Q: How can a nanobody grip a bacterial mRNA interferase at a site where greasy side chains on strands lie beside charged loops? It has to cover the nonpolar surface without stranding the polar groups nearby.

The target sequence is: MKSKTGIVTPLLRGDVYLVNLDPIVGKEIGKARPAVIIQNDIGNKFSPVTIIAPISSIKEITKPLPIMIHLQKGEGGLKEESFVDCGQIRTIDKEQRLITKFGSLDREKMFDVDKAIKISLALR

The starting nanobody is: EVQLVESGGGLVQPGRSLTLSCAASGFTIIDLRMGWYRQAPGKQRELVAAYLVDKISYADSVKGRFTISRDNAKNSIYLQMNSLRPEDTALYYCAAKDIIRFADYWGQGTQVTVSS

Computed backbone of the complex, before any changes:
Amino acid sequence: MKSKTGIVTPLLRGDVYLVNLDPIVGKEIGKARPAVIIQNDIGNKFSPVTIIAPISSIKEITKPLPIMIHLQKGEGGLKEESFVDCGQIRTIDKEQRLITKFGSLDREKMFDVDKAIKISLALR
Amino acid sequence: EVQLVESGGGLVQPGRSLTLSCAASGFTIIDLRMGWYRQAPGKQRELVAAYLVDKISYADSVKGRFTISRDNAKNSIYLQMNSLRPEDTALYYCAAKDIIRFADYWGQGTQVTVSS
Repeated sequence: MKSKTGIVTPLLRGDVYLVNLDPIVGKEIGKARPAVIIQNDIGNKFSPVTIIAPISSIKEITKPLPIMIHLQKGEGGLKEESFVDCGQIRTIDKEQRLITKFGSLDREKMFDVDKAIKISLALR
Repeated sequence: EVQLVESGGGLVQPGRSLTLSCAASGFTIIDLRMGWYRQAPGKQRELVAAYLVDKISYADSVKGRFTISRDNAKNSIYLQMNSLRPEDTALYYCAAKDIIRFADYWGQGTQVTVSS
């Protein structure tokens, strides 16, 4: 990903981005949402794709699941409470779907995300 | 307090043009997803045209006839509607979504009626 100044900003695991998840190109922008990057950084650097877990508002969640990781206000550059939904992991095209970076999750939060991914994918 | 105020609706004949305006206050429009939605009687609200940061999307039914624009100095977005058809008759809403606050804002709507 490039900045406006031409300086390449690396895409890193734990970054929180605005992503376009519209399944119909150009027809519905209401599917844009924040997401955390969960792909490893070798893949983030060299692959045309990355892997994300979407972030949902606390207002959209009736009953949080163990695979949903709570974010407090300010985490990842988000201004309200939310959840990382590790049950909705998706591979996306970097150039077509990553829009802008909001912030990053710290290491402690990413350990929680790692545990949720293991549960979601039945990994040991 | 975030407010969105639409204007420019009215009764027009088919083939004519209208410009809708939406003035925003309480935030800066470049920081949000902003756009125009419409709702015809008995139908669901649908996207007409919107910005996502610098990207623009249009509904297929209005491409080539409608143009969205913005004026950051006036904190406003506009919808130029050309070659209006009776099926464009609807209540038109200005809408904004603050993605990092997970908040949606809607104006009160402005009626556009296209009839002979």

A: At the start, binder Leu52 and Val53 in CDR2 rest on the strands, as does binder Ile99 in CDR3. Binder Ile100 makes a backbone hydrogen bond with target Lys79, and binder Phe102 lies against target Pro34, Ser57, Leu78 and Ser82. Numbering is sequential along each chain, with no antibody scheme. All structures and outcomes here are computed predictions, not measurements.

Q: What comes of p.Ile100Arg with p.Arg101Ala, in CDR3?

A: A predicted gain, and this variant becomes the baseline. Binder Arg100 keeps isoleucine's contacts with target Leu78, Lys79 and Phe102 and adds a hydrogen bond to the target Gly77 backbone. Binder Ala101 still touches target Lys79, which now forms a salt bridge with binder Asp98. Moving the positive charge may ease that pairing, though neither substitution can take sole credit.

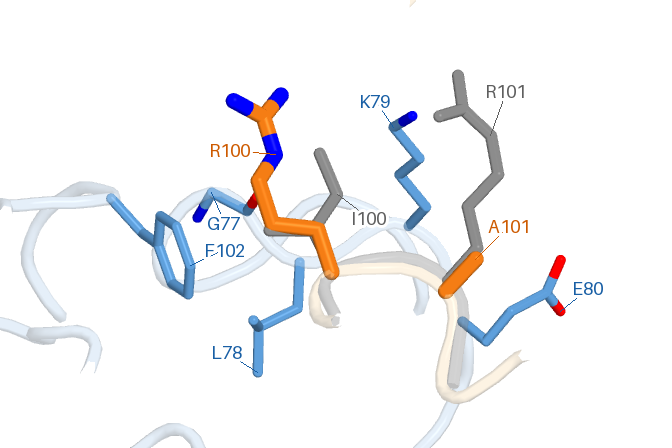
The p.Ile100Arg and p.Arg101Ala substitutions, old side chains gray and new ones orange, with target Gly77, Leu78, Lys79 and Phe102 in blue. In every panel, a dashed line is a polar contact in that particular model; a bond that most other predictions lack is treated as absent in the text.

Q: And p.Ser57Trp in CDR2 with p.Phe102Thr in CDR3?

A: The predicted loss is large. Binder Ser57 has no stable contact in the baseline, whereas binder Phe102 meets target Pro34, Ser56, Ser57 and Ser82. The variant cannot be placed reliably, so the missing ring, the added tryptophan or both could be responsible.

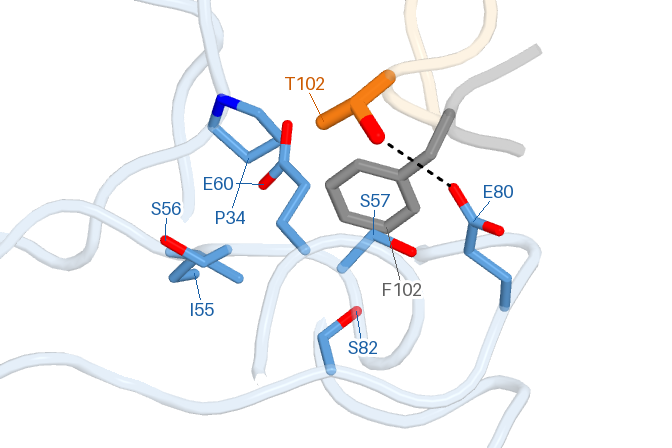
The p.Phe102Thr substitution with target Pro34, Ser56, Ser57 and Ser82.

Q: How does CDR3 take p.Ile99Val and p.Arg100Pro?

A: With a predicted loss. Binder Val99 touches the same target residues as isoleucine: Leu18, Arg33, Pro34 and Phe102. Proline stays against the target's Lys79 loop but lacks arginine's hydrogen bond to target Gly77. That missing bond or valine's smaller surface may matter.

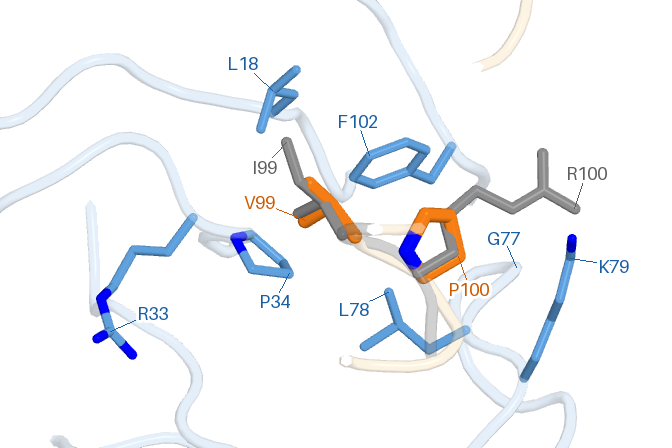
The p.Ile99Val and p.Arg100Pro substitutions with target Leu18, Pro34, Gly77 and Lys79.

Q: What about p.Asp31Glu in CDR1, together with p.Arg100Tyr?

A: They bring a large predicted loss. Binder Asp31 has no regular partner in the baseline, while binder Arg100 engages the target loop from Gly77 to Lys79. A rigid ring may fit there poorly, but without a trustworthy model of the complex the cause stays open.

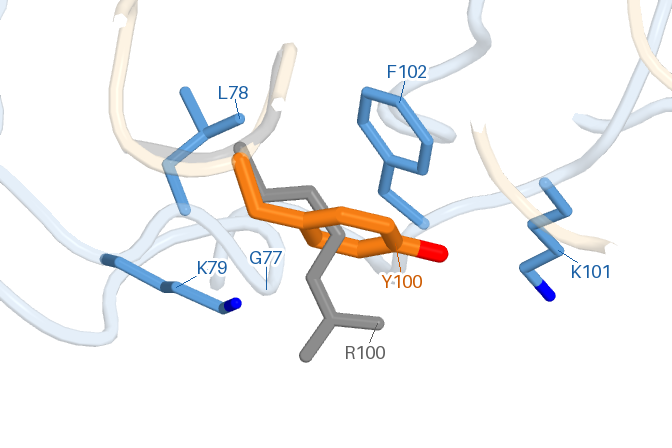
The p.Arg100Tyr substitution with target Gly77, Leu78, Lys79 and Phe102.

Q: Suppose the pair is p.Ile29Met in CDR1 and p.Asp98Tyr in CDR3?

A: Again the predicted loss is large. No dependable binding arrangement emerges. Binder Ile29 makes no lasting contact beforehand, and neutral tyrosine cannot replace aspartate's salt bridge to target Lys79, which makes the lost charge a plausible cause.

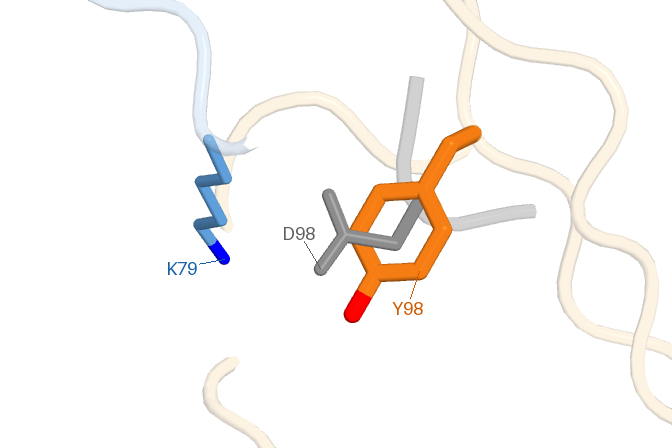
The p.Asp98Tyr substitution with target Lys79, the variant overlaid on the baseline's pose.

Q: And p.Asp98Tyr with the CDR1 substitution p.Arg33Thr?

A: This also gives a large predicted loss. Binder Arg33's contact with target Ile29 gives way to threonine grazing target Leu18, and tyrosine only brushes target Lys79. The nanobody shifts, and its Leu52 leaves target Ala32. Two points of attachment appear to weaken together.

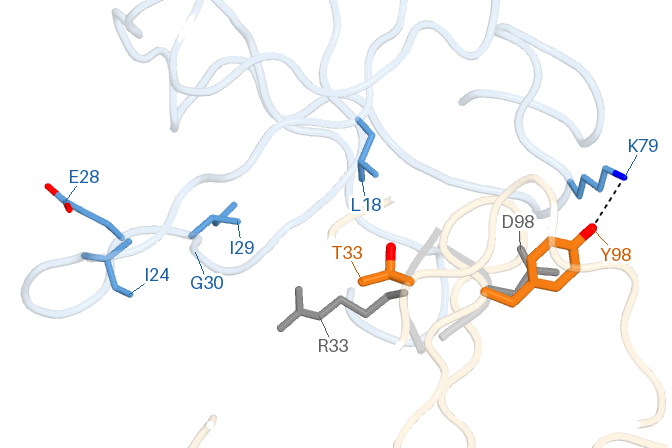
The p.Arg33Thr and p.Asp98Tyr substitutions with target Leu18, Ile29 and Lys79.

Q: What happens with p.Arg33Trp and, at the base of CDR3, p.Ala95Val?

A: The prediction is essentially unchanged, so the baseline stays. Binder Trp33 keeps the contact with target Ile29, hydrogen-bonds to its backbone and reaches target Gly30. Binder position 95 remains out of steady contact. Binder Ala50 and Ile99 pick up target Ile29 and Ala32, respectively, yet these added contacts bring no clear benefit.

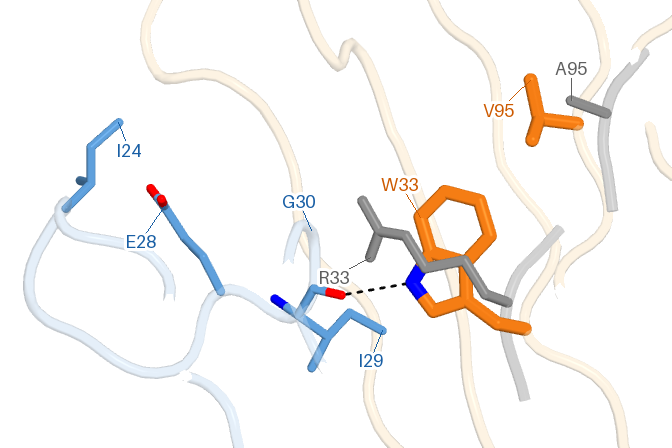
The p.Arg33Trp and p.Ala95Val substitutions with target Ile29 and Gly30.

Q: How about p.Leu32Val and p.Arg33Leu, both in CDR1?

A: That is a predicted gain, and both enter the baseline. Binder position 32 has no stable contact either way, and binder Leu33 only skims target Leu18, Ile29 and Ala32. Elsewhere, binder Ser57 hydrogen-bonds to the target Gly26 backbone, binder Lys97 meets target Gly30, and target Ala32 trades binder Leu52 for binder Ile99. Smaller side chains may let the neighboring loops settle, but the two effects cannot be separated.

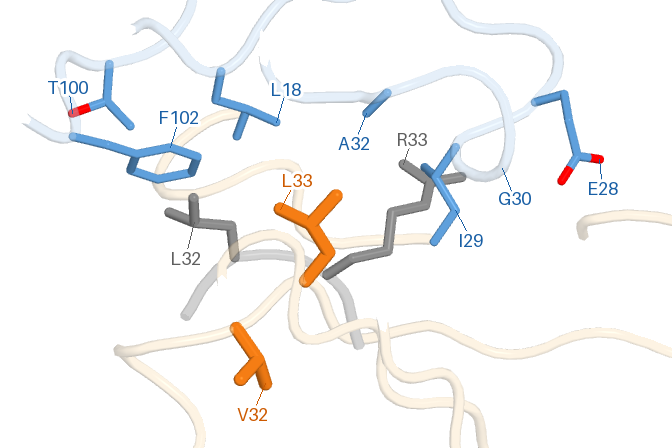
The p.Leu32Val and p.Arg33Leu substitutions with target Leu18, Ile29 and Ala32.

Q: What do p.Lys97Tyr and p.Arg100Ser do in CDR3?

A: They produce a large predicted loss. Tyrosine retains lysine's contact with target Gly30 and adds target Ile29. Serine preserves the backbone bond to target Lys79 but no longer packs against that residue. It may be too short, although tyrosine's bulk or the removal of positive charge could contribute.

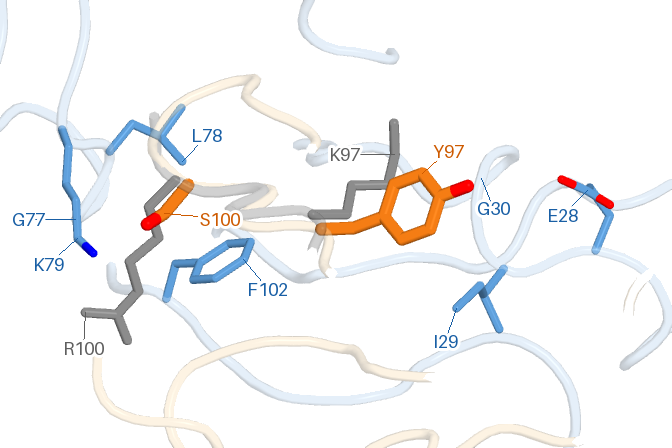
The p.Lys97Tyr and p.Arg100Ser substitutions with target Ile29, Gly30, Leu78 and Lys79.

Q: And p.Ile99Phe alone?

A: A predicted gain makes this the new baseline. The ring keeps target Leu18, Ala32 and Phe102 while giving up target Arg33 and Pro34. Binder Asp31 now touches target Phe102, binder Arg100 hydrogen-bonds to that residue's backbone, and binder Leu52 reaches target Leu18. Binder Lys97 and Phe102 let go of target Gly30 and Leu78, respectively. A broad aromatic face probably suits this nonpolar patch better than a branched chain.

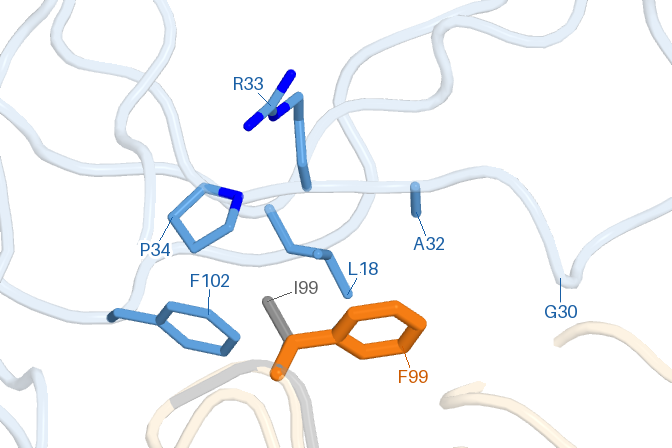
The p.Ile99Phe substitution with target Leu18, Ala32 and Phe102.

Q: What does p.Phe102Thr do by itself?

A: It gives a predicted loss. The binder's ring spans target Pro34, Ile55, Ser56, Ser57 and Ser82. Threonine keeps only Ser57 of these, touching target Glu60 and hydrogen-bonding to target Glu80 and, through its own backbone, target Lys59. The new polar contacts apparently do not repay the lost packing.

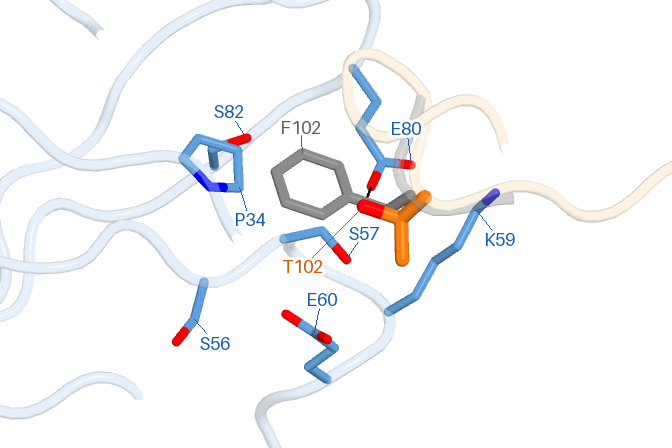
The p.Phe102Thr substitution with target Pro34, Ser57, Lys59, Glu60 and Glu80.

Q: How does p.Leu52Met fare in CDR2?

A: The result is a predicted loss. Leucine sits against target Leu18 and Ile99, whereas methionine turns to target Ile29. Binder Val53 also loses target Ile99, and target Phe102 loses its contact with binder Asp31 and its hydrogen bond from binder Arg100. Despite some new CDR3 contacts, compact, branched leucine seems the better fit to the strands.

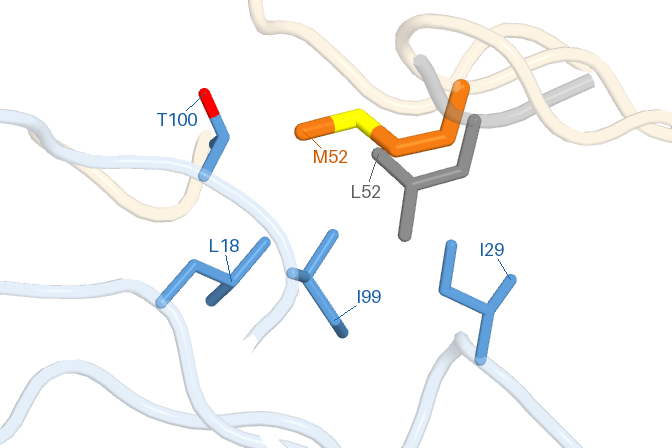
The p.Leu52Met substitution with target Leu18, Ile29 and Ile99.

Q: What about p.Phe99Val with p.Arg100Thr?

A: This variant shows a predicted loss. Valine exchanges target Ala32 for target Arg33 and Pro34. Threonine keeps the backbone bond with target Lys79 but loses arginine's bonds to target Gly77 and Phe102. Binder framework residues Tyr37 and Leu47 gain target Glu28 and Lys27, respectively, which apparently fails to offset the two shorter side chains.

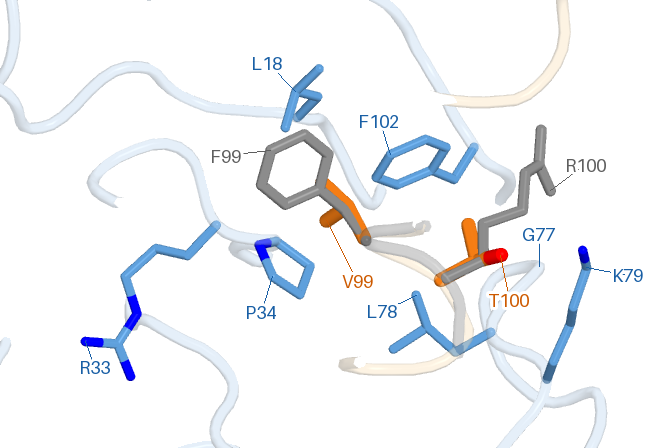
The p.Phe99Val and p.Arg100Thr substitutions with target Leu18, Gly77, Lys79 and Phe102.

Q: And p.Phe27His in CDR1 alongside p.Asp98Tyr?

A: Another predicted loss. Target Lys79 loses both a glancing touch from binder Phe27 and its salt bridge with binder Asp98, and neither replacement finds a steady partner. The Tyr98 variants all suggest that the acid matters, although each carries a second substitution.

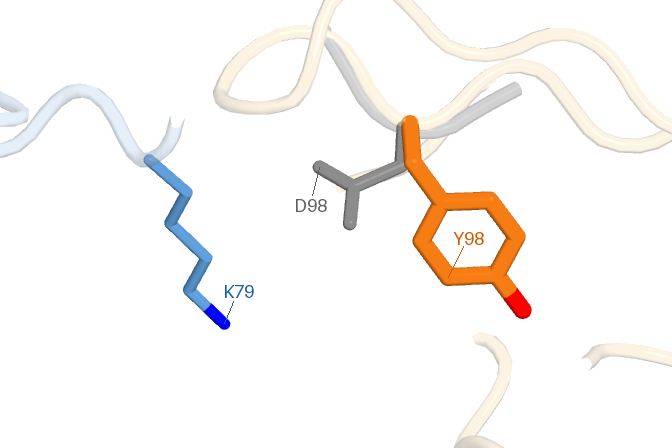
The p.Asp98Tyr substitution with target Lys79.

Q: What follows from reversing a CDR2 charge with p.Lys55Glu?

A: The predicted effect is about neutral, and the baseline keeps lysine. Neither side chain holds a lasting contact with the target, which probably explains the tolerance.

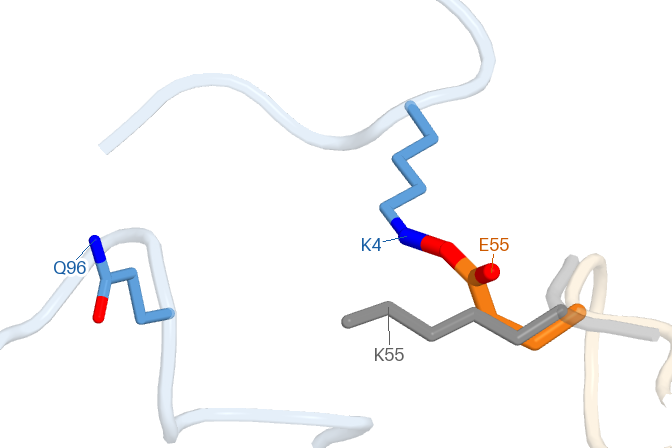
The p.Lys55Glu substitution with target Lys4 and Gln96.

Q: How does p.Phe102Gln compare with the baseline?

A: It suffers a large predicted loss. Glutamine retains target Ser57 but gives up target Pro34, Ile55, Ser56 and Ser82. A flexible polar amide seems a poor substitute for the ring's flat surface.

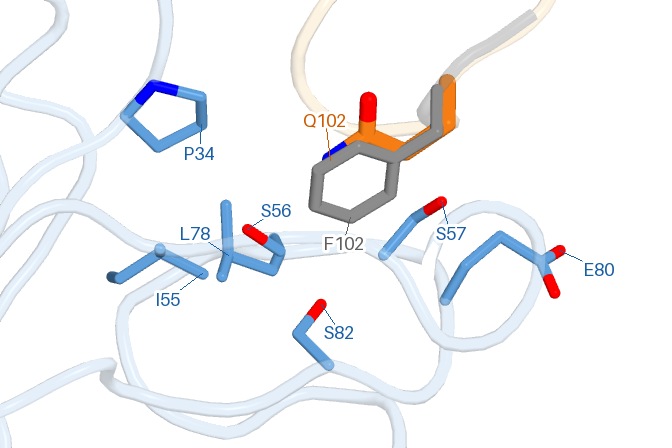
The p.Phe102Gln substitution with target Pro34, Ile55, Ser56, Ser57 and Ser82.

Q: And p.Phe102Arg?

A: That too is a predicted loss. Arginine likewise keeps only target Ser57 among the ring's partners, while its backbone bonds to target Lys59. Length alone apparently cannot replace aromatic packing.

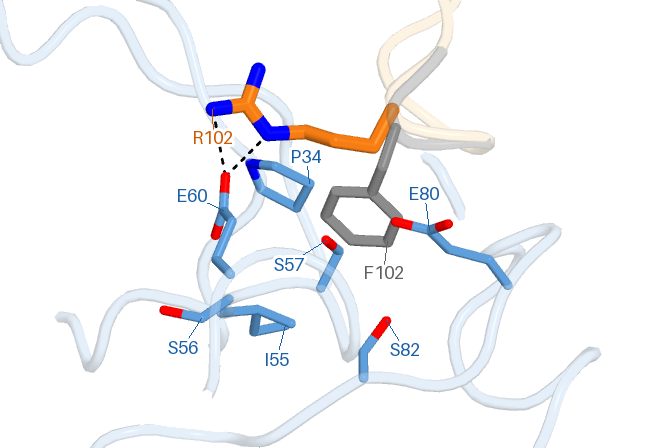
The p.Phe102Arg substitution with target Pro34, Ile55, Ser56, Ser57 and Ser82.

Q: Which design comes out best overall?

A: The baseline carrying p.Leu32Val, p.Arg33Leu, p.Ile99Phe, p.Ile100Arg and p.Arg101Ala. It shows a large predicted gain over the start, with a confidently modelled interface.

Its sequence is: EVQLVESGGGLVQPGRSLTLSCAASGFTIIDVLMGWYRQAPGKQRELVAAYLVDKISYADSVKGRFTISRDNAKNSIYLQMNSLRPEDTALYYCAAKDFRAFADYWGQGTQVTVSS

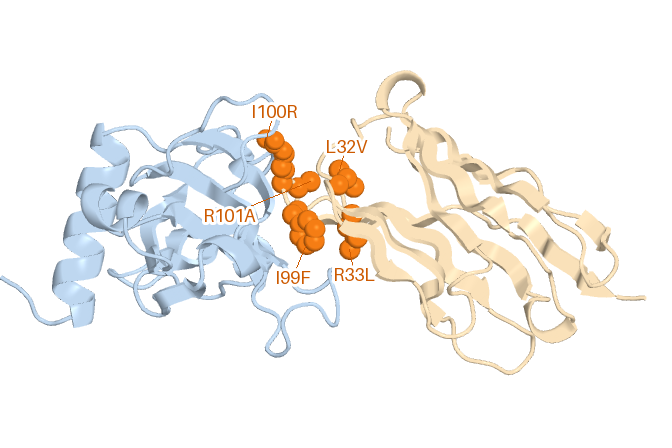
The whole final complex, target pale blue and binder pale orange, with side chains that differ from the start as orange spheres.

Q: So what does this target want from a binder?

A: The predictions favor an interface carried by CDR3, with two aromatic anchors: binder Phe99 on target Leu18, Ala32 and Phe102, and binder Phe102 against target Pro34, Ile55 to Ser57, and Ser82. In CDR2 they favor leucine at 52, against target Leu18 and Ile99. Single substitutions support all three choices.

The other preferences rest on paired substitutions and are less certain. Around target Lys79, the predictions favor a binder with an acid at 98, a long arginine at 100 that can reach the target's backbone, and a small residue at 101. In CDR1 they favor binder Val32 with Leu33, while binder position 55 accepts either charge.

They disfavor polar replacements for binder Phe102, methionine at 52, and combinations that remove the acid at 98 or the arginine at 100. Extra hydrogen bonds do not appear to be worth giving up a well-seated nonpolar side chain.